Changing a nanobody against a ParE-like toxin

The surface this nanobody covers is made of strands and their adjoining loops, where nonpolar side chains lie among histidines and charged groups. It belongs to a ParE-like toxin of a type II ParDE toxin-antitoxin system from Actinomycetes.

Target sequence: MTEWTWEYVPDAEQVVGNMAPEIKHDVERLAQGLADAAAVRHLGDAPVAESGVSRLFNHAEGRLILWYMEHRHLRLVFVVRVQYWPVTDEW

Starting nanobody: EVQLVESGGGLVQAGGSLRLSCAASGSDFSRSWTGWYRQAPGKQRVVVASITQKGKTVYSNSVKGRFTISRDNAKNTVYLQMNSLKPEDTAVYYCWLFNVSLVEYWGQGTQVTVSS

Folding the sequences together gives this model.
């Protein structure tokens, strides 16, 4: 099985740099899940002559939305934006 | 305006080696993903090898163990070392680059011909 990985674009500082460590850990877990899912979805795919980059997708889970793209020739998930909604439990 | 210029193609006997180079300009190469495609006569262009900005490499099954992709960020250049060449490796080889603005660029190609 060809393994997929993921990376922040442009970098971790710009995408999640202002987030608490536990939120970053959750983002990393979700991003790896997206990469694993892409590996299954593209299992057995032959290389194609066209661009391997996808449109922009999102994945919402709990209080996180990850905005990502897939590049199937690089076998990479690009995490380009993360949104987090802290719920105020005091309210 | 990003430009990609391939070089290093030519005629080589089966079992031989070639090293392709692709010089990039007009982009921050160190923050790019890049690779090589090839197109044999009458066939679709297919991926040969790719390298991420962090150095992860991906190879097609047909070239694993024979080809090595590498990059030199100081020279804005990606390389493809092709060893143990076979006639089925005959193709036009294209350099490809994807940058942090999520834009893809392609070179004009360089011909590799492997004679038996």
């Amino acid at each position: 099985m060809t393994e997929w990985t993921w990376e922040y674009v442009p970098d971790a500082e710009q995408v999640v740099g202002n987030m608490a460590p536990e939120i970053k850990h959750d983002v990393e877990r979700l991003a790896q899940g997206l990469a694993d899912a892409a590996a299954v979805r593209h299992l057995g795919d032959a290389p194609v002559a066209e661009s391997g980059v996808s449109r922009l997708f999102n994945h919402a889970e709990g209080r996180l939305i990850l905005w990502y793209m897939e590049h199937r020739h690089l076998r990479l998930v690009f995490v380009v934006r993360v949104q987090y909604w802290p719920v105020t439990d005091e309210w | 305006e990003v430009q990609l210029v391939e070089s290093g193609g030519g005629l080589v006997q089966a079992g031989g080696s070639l090293r392709l180079s692709c010089a990039a300009s007009g982009s921050d190469f160190s923050r790019s993903w890049t690779g090589w495609y090839r197109q044999a006569p009458g066939k679709q262009r297919v991926v040969v090898a790719s390298i991420t900005q962090k150095g992860k490499t991906v190879y097609s099954n047909s070239v694993k163990g024979r080809f090595t992709i590498s990059r030199d960020n100081a020279k804005n250049t990606v390389y493809l070392q092709m060893n143990s060449l076979k006639p089925e490796d005959t193709a036009v080889y294209y350099c490809w680059l994807f940058n942090v603005s999520l834009v893809e660029y392609w070179g004009q190609g360089t011909q590799v011909t492997v004679s038996s």

Numbering is sequential along each chain, with no antibody scheme. All structures and outcomes here are computed, and none is measured. Each design alters the running best, initially the starting nanobody, and is compared with it.

What would you expect with isoleucine in place of the binder's Phe98?

Result: Expect stronger binding. In CDR3, Phe98 lies against the target's Val53, His71 and Phe78, and isoleucine keeps only Phe78. However, the binder's Leu102 now reaches the target's Val9 and Phe78, and its Thr52 hydrogen bonds to the target's Glu7. The smaller side chain may let its neighbors settle closer. This becomes the running best.

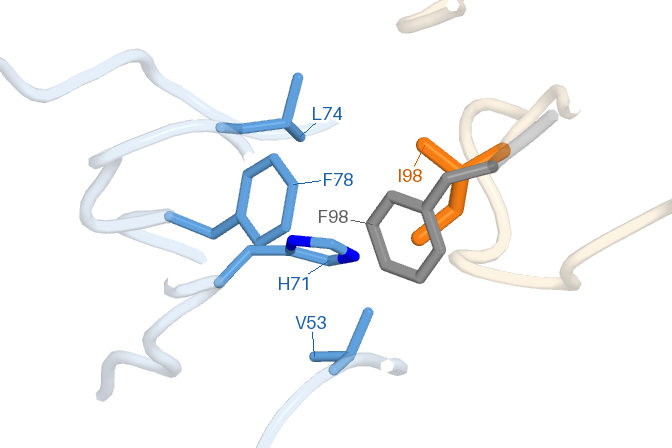
Isoleucine (orange) in place of Phe98 (gray), with the target's Val53, His71, Leu74 and Phe78 in blue. The close-ups each come from a single predicted structure, whose polar contacts are dashed; a bond that most other predictions lack is treated as absent in the text.

Does tyrosine in place of Leu102 make the binder stickier?

Result: No, it is predicted to be less sticky, so leucine stays. This CDR3 leucine touches the target's Val9, Met69 and Phe78, and tyrosine adds Val53 and Val80. But the binder's Ser50 and Lys56 lose hydrogen bonds to the target's backbone, and the hydroxyl may suit this nonpolar patch poorly.

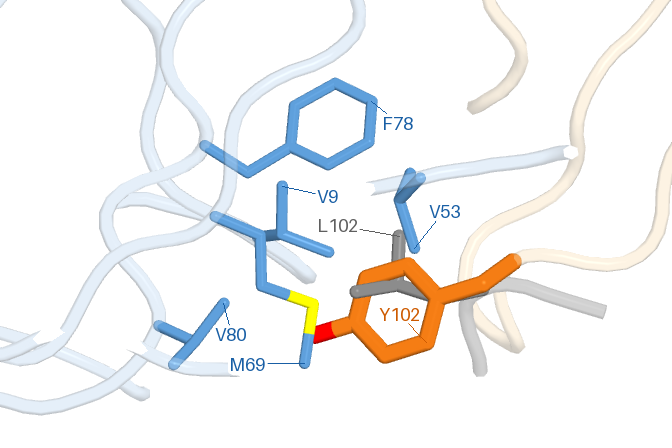
Tyrosine in place of Leu102, with the target's Val9, Val53, Met69, Phe78 and Val80.

Does glutamine in place of the binder's Arg31 leave binding unchanged?

Result: No, predicted binding goes down, and arginine stays. From CDR1, Arg31 forms a salt bridge with the target's Asp11, whereas neutral glutamine only grazes Pro10. The binder's Ser50 also loses its hydrogen bond to the backbone of the target's His73. Either loss could contribute.

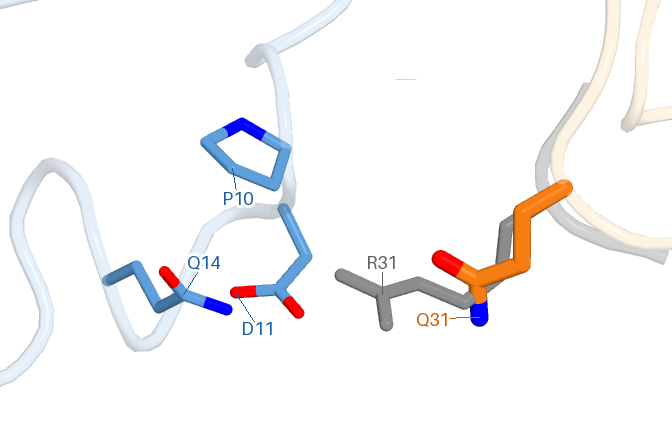
Glutamine in place of Arg31, with the target's Pro10, Asp11 and Gln14.

Does arginine in place of the binder's Gln53 help or hurt?

Result: It helps predicted binding. The CDR2 glutamine only brushes the target's Glu7, Tyr8 and Pro10. Arginine forms a salt bridge with Glu7 and hydrogen bonds to the backbone of the other two, as its long, positive side chain is well suited to do. The binder's Trp33 also settles against Glu7, while its Thr52 lets go. This is the new running best.

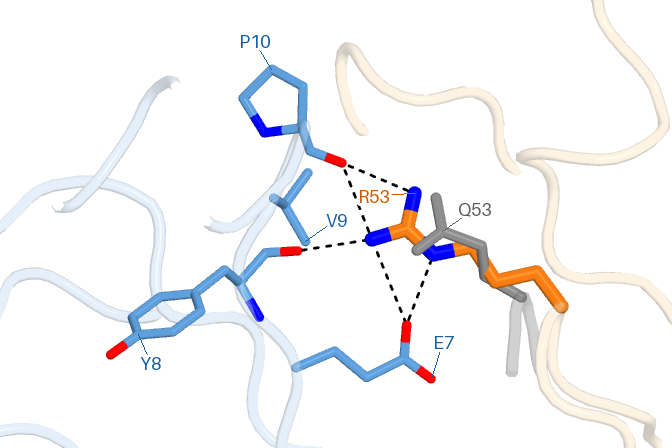
Arginine in place of Gln53, with the target's Glu7, Tyr8, Val9 and Pro10.

What would you expect with methionine in place of the binder's Arg53?

Result: Expect weaker binding, so arginine stays. Methionine is long but uncharged and cannot donate side-chain hydrogen bonds. Arginine's links to the target's Glu7, Tyr8 and Pro10 give way to a faint contact with Glu7, suggesting that length alone is not enough.

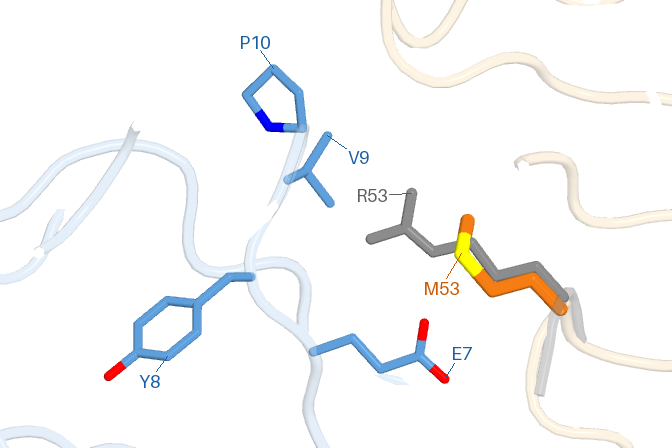
Methionine in place of Arg53, with the target's Glu7, Tyr8, Val9 and Pro10.

Does phenylalanine in place of Leu102 make the binder stickier?

Result: No, it is predicted to be about equally sticky, and leucine stays. The ring extends leucine's contacts with the target's Val9 and Phe78 to Val53, Met69 and Val80. Meanwhile the binder's Lys64 comes near the target's Arg75, and these like charges may offset the wider coverage.

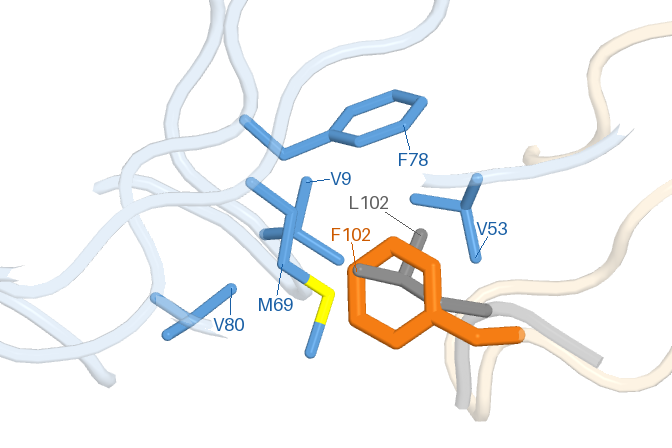
Phenylalanine in place of Leu102, with the target's Val9, Val53, Met69, Phe78 and Val80.

Do glutamine in place of the binder's Arg53 and asparagine in place of its Glu104 leave binding unchanged?

Result: No, predicted binding drops sharply, and neither is kept. Glutamine gives up the salt bridge to the target's Glu7 and the backbone bonds beside it. In CDR3, asparagine loses Glu104's light contacts around the target's Ser51 and His71. Undoing the earlier gain at binder position 53 probably costs something, but asparagine's share is unknown.

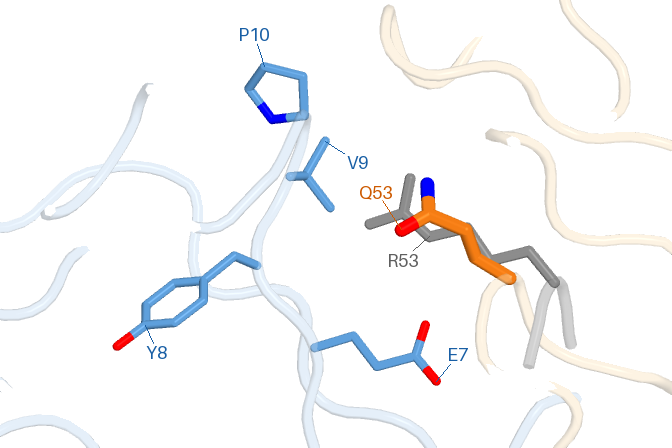
Glutamine in place of Arg53, with the target's Glu7, Tyr8, Val9 and Pro10.

Does valine in place of the binder's Leu102 help or hurt?

Result: It hurts predicted binding, so leucine stays. Valine keeps the target's Phe78 and picks up Val53 and Met69, but loses Val9. It may be too short to span the patch, although tyrosine shows that reach is no guarantee.

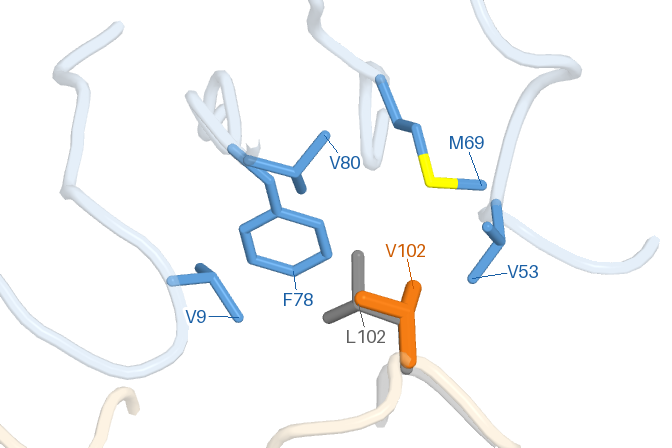
Valine in place of Leu102, with the target's Val9, Val53, Met69, Phe78 and Val80.

What would you expect with phenylalanine in place of the binder's Leu102 and aspartate in place of its Glu104?

Result: Expect stronger binding; the pair becomes the running best. Phenylalanine again covers the target's Val9, Val53, Met69, Phe78 and Val80, and the binder's Val100 now meets Val9 too. Aspartate keeps glutamate's charge but makes no lasting contact with the target. Since phenylalanine alone made little difference, the gain seems to need aspartate, by itself or in combination. The contacts do not show why.

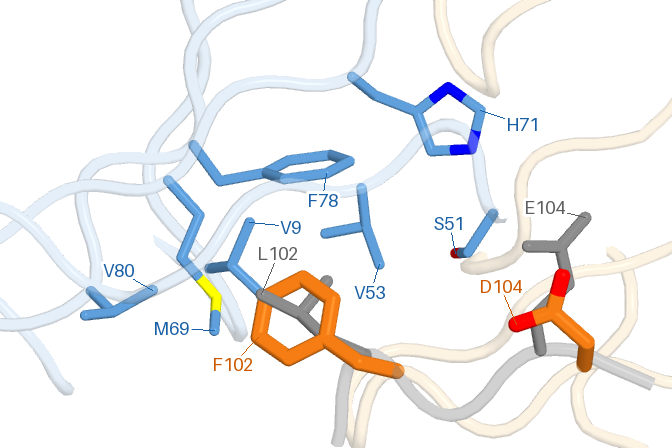
Phenylalanine in place of Leu102 and aspartate in place of Glu104, with target residues including Val9, Ser51, Met69, His71 and Phe78.

Does threonine in place of Asn99 make the binder stickier?

Result: No, predicted stickiness is about equal, and asparagine stays. Neither side chain at this CDR3 position holds a contact with the target, which probably explains the indifference.

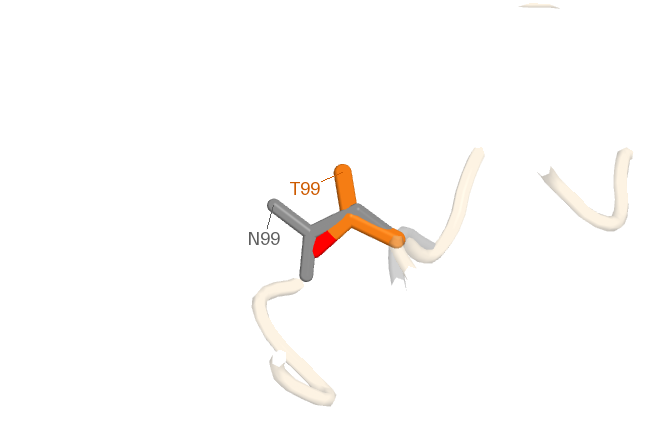
Threonine in place of Asn99, with no target residue near enough to draw.

Do arginine in place of the binder's Lys56 and alanine in place of its Ile98 leave binding unchanged?

Result: No, predicted binding goes down, and both are dropped. In CDR2, arginine keeps lysine's hydrogen bonds to the backbone of the target's Glu3, Leu74 and Arg75, but loses the bond to Thr5 and the contact with Thr2. Alanine gives up isoleucine's light touch on the target's His71 and Leu74. This design alone cannot separate the two effects.

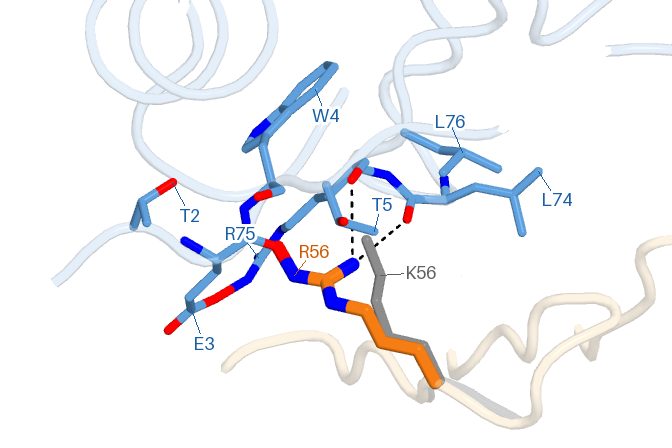
Arginine in place of Lys56, with the target's Thr2, Glu3, Thr5, Leu74 and Arg75.

Does arginine in place of the binder's Lys56, on its own, help or hurt?

Result: Neither, by prediction, so lysine stays. Arginine rests against the target's Thr5 without any of lysine's hydrogen bonds, so those bonds appear dispensable while the positive charge remains. This points to Ala98 as the likelier liability in the previous design, perhaps because it leaves a gap.

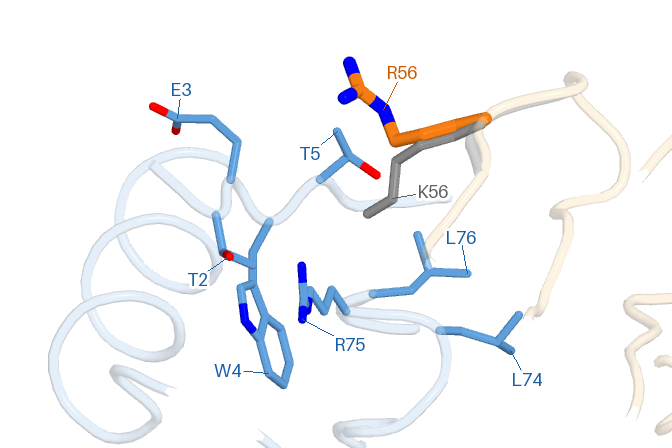
Arginine in place of Lys56, with the target's Thr2, Glu3, Thr5, Leu74 and Arg75.

What would you expect with isoleucine in place of the binder's Arg53?

Result: Expect much weaker binding; arginine stays. Nonpolar isoleucine only skims the target's Glu7 and cannot replace the salt bridge or the backbone bonds to Tyr8 and Pro10. The binder's Trp33 and Lys56 each lose a contact too. As with methionine, the site appears to miss a charged hydrogen bond donor.

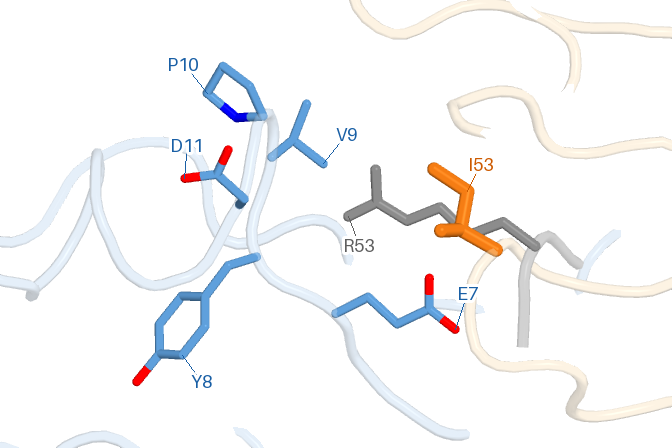
Isoleucine in place of Arg53, with the target's Glu7, Tyr8, Pro10 and Asp11.

Do phenylalanine in place of Ile51 and glutamine in place of Lys56 make the binder stickier?

Result: No, it is predicted to be far less sticky, and both CDR2 changes are dropped. Phenylalanine, like isoleucine, hardly meets the target's Leu74. Glutamine holds the target's Thr5 but loses Thr2 and the backbone bonds, and the binder's Arg31 parts from the target's Asp11. Added bulk, lost charge or both could be responsible.

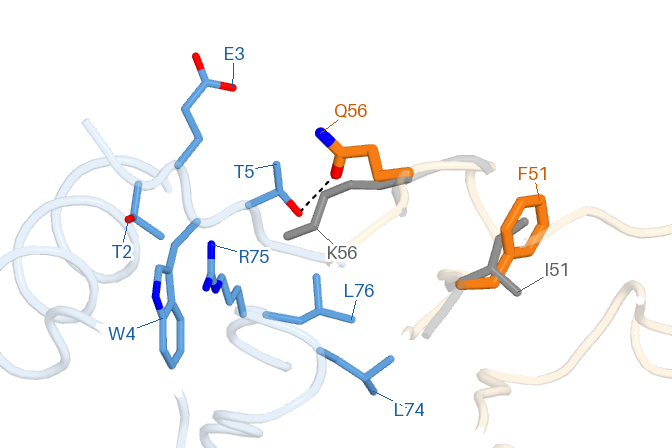
Glutamine in place of Lys56 and phenylalanine in place of Ile51, with the target's Thr2, Glu3, Thr5, Leu74 and Arg75.

Do serine in place of the binder's Thr52 and histidine in place of its Phe102 leave binding unchanged?

Result: No, predicted binding goes down, and neither is kept. In CDR2, serine sits loosely by the target's Glu7 and Leu76, much as threonine does. Histidine retains the target's Val9 and Met69 but loses Val53, Phe78 and Val80. A smaller, polar ring plausibly suits this patch less well, though serine may contribute.

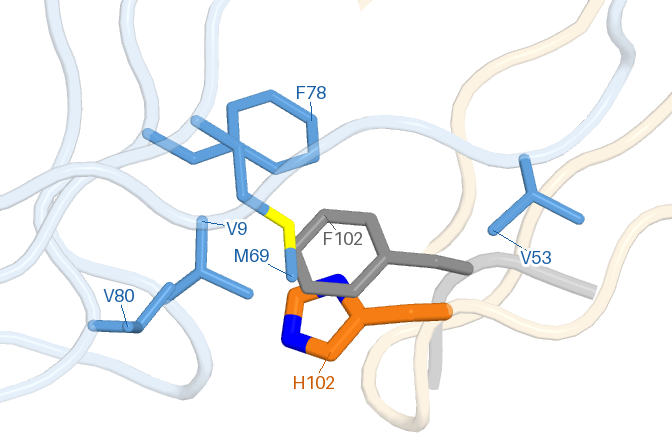
Histidine in place of Phe102, with the target's Val9, Val53, Met69, Phe78 and Val80.

Does isoleucine in place of the binder's Val58 help or hurt?

Result: Neither, in the prediction, and valine stays. The slightly larger CDR2 side chain remains against the target's Arg75 and trades Thr2 for Leu74, apparently an even exchange.

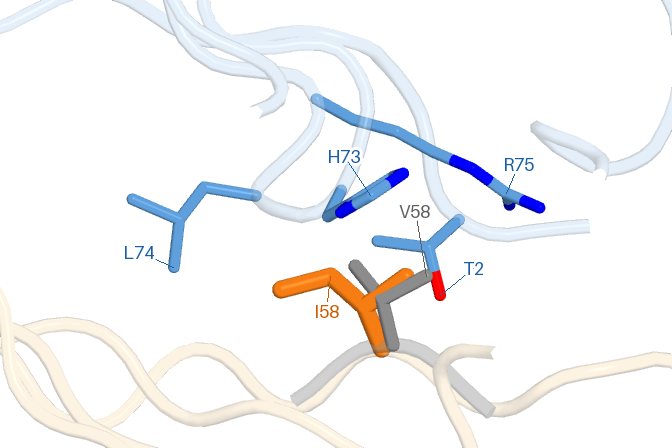
Isoleucine in place of Val58, with the target's Thr2, His73, Leu74 and Arg75.

What would you expect with asparagine in place of the binder's Arg31 and arginine in place of its Lys56?

Result: Expect roughly unchanged binding, so the running best stands. Asparagine loses the salt bridge to the target's Asp11, and arginine again keeps only Thr5. New contacts between the binder's Asn61 and the target's Asp45 may compensate. Although glutamine at binder position 31 fared worse earlier, the salt bridge does not appear essential.

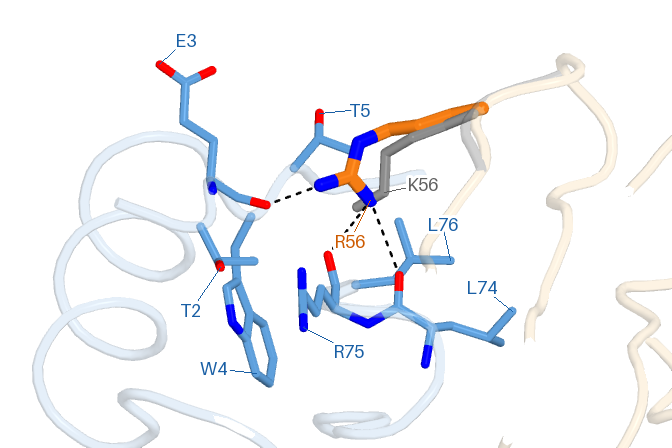
Arginine in place of Lys56, with the target's Thr2, Glu3, Thr5, Leu74 and Arg75.

Do valine in place of Ile51 and threonine in place of Ile98 make the binder stickier?

Result: No, it is predicted to be less sticky, and both isoleucines stay. Valine remains at the fringe of the target's Leu74, while threonine shifts a light contact from Leu74 to Val53 and stays near His71. Both changes remove nonpolar bulk, but such small differences in contact do not explain the decline.

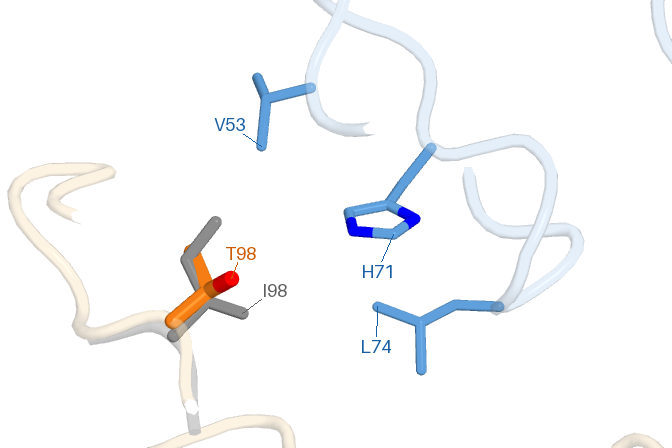
Threonine in place of Ile98, with the target's Val53, His71 and Leu74.

Do isoleucine in place of the binder's Trp96 and leucine in place of its Ile98 leave binding unchanged?

Result: No, predicted binding falls steeply, and neither is kept. In CDR3, Trp96 lies against the target's His71 and Leu74, whereas isoleucine meets His73 instead. Leucine takes up His71, Leu74 and Phe78, but the whole binder shifts. Its Trp33 loses contacts with the target's Glu7 and Leu74, and its Arg31 leaves Asp11. The large ring may help seat the nanobody, though neither change is tested alone.

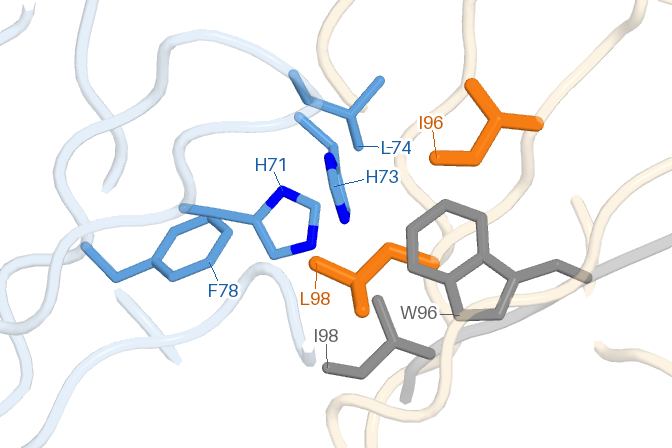
Leucine in place of Ile98 and isoleucine in place of Trp96, with the target's His71, His73, Leu74 and Phe78.

The best design overall carries arginine in place of Gln53, isoleucine in place of Phe98, phenylalanine in place of Leu102 and aspartate in place of Glu104. It is predicted to bind far better than the starting nanobody, with a confidently modelled interface.

Final nanobody: EVQLVESGGGLVQAGGSLRLSCAASGSDFSRSWTGWYRQAPGKQRVVVASITRKGKTVYSNSVKGRFTISRDNAKNTVYLQMNSLKPEDTAVYYCWLINVSFVDYWGQGTQVTVSS

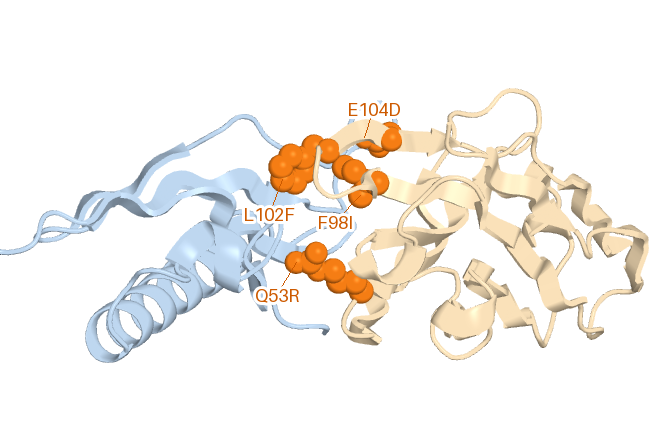
The final complex, with the target in pale blue, the binder in pale orange and side chains that differ from the start as orange spheres.

What does this target want from a binder? The predictions most clearly favor arginine at binder position 53, pairing with the target's Glu7 and the nearby backbone. They favor a sizable nonpolar side chain at binder position 102, over the target's Val9, Met69 and Phe78, with phenylalanine alongside Asp104 doing best. At binder position 98 they prefer isoleucine to phenylalanine, and probably to alanine.

The binder's Trp33 and Trp96 supply broad rings around the target's Leu74, and its Tyr37 and Ser50 hydrogen bond to the target's His73, though none is changed alone. Binder position 56 accepts lysine or arginine, positions 58 and 99 tolerate the similar residues tried, and Arg31 offers a salt bridge that seems useful but replaceable. The predictions argue against uncharged residues at binder position 53, short or polar ones at 102, and replacing Trp96 and Ile98 together.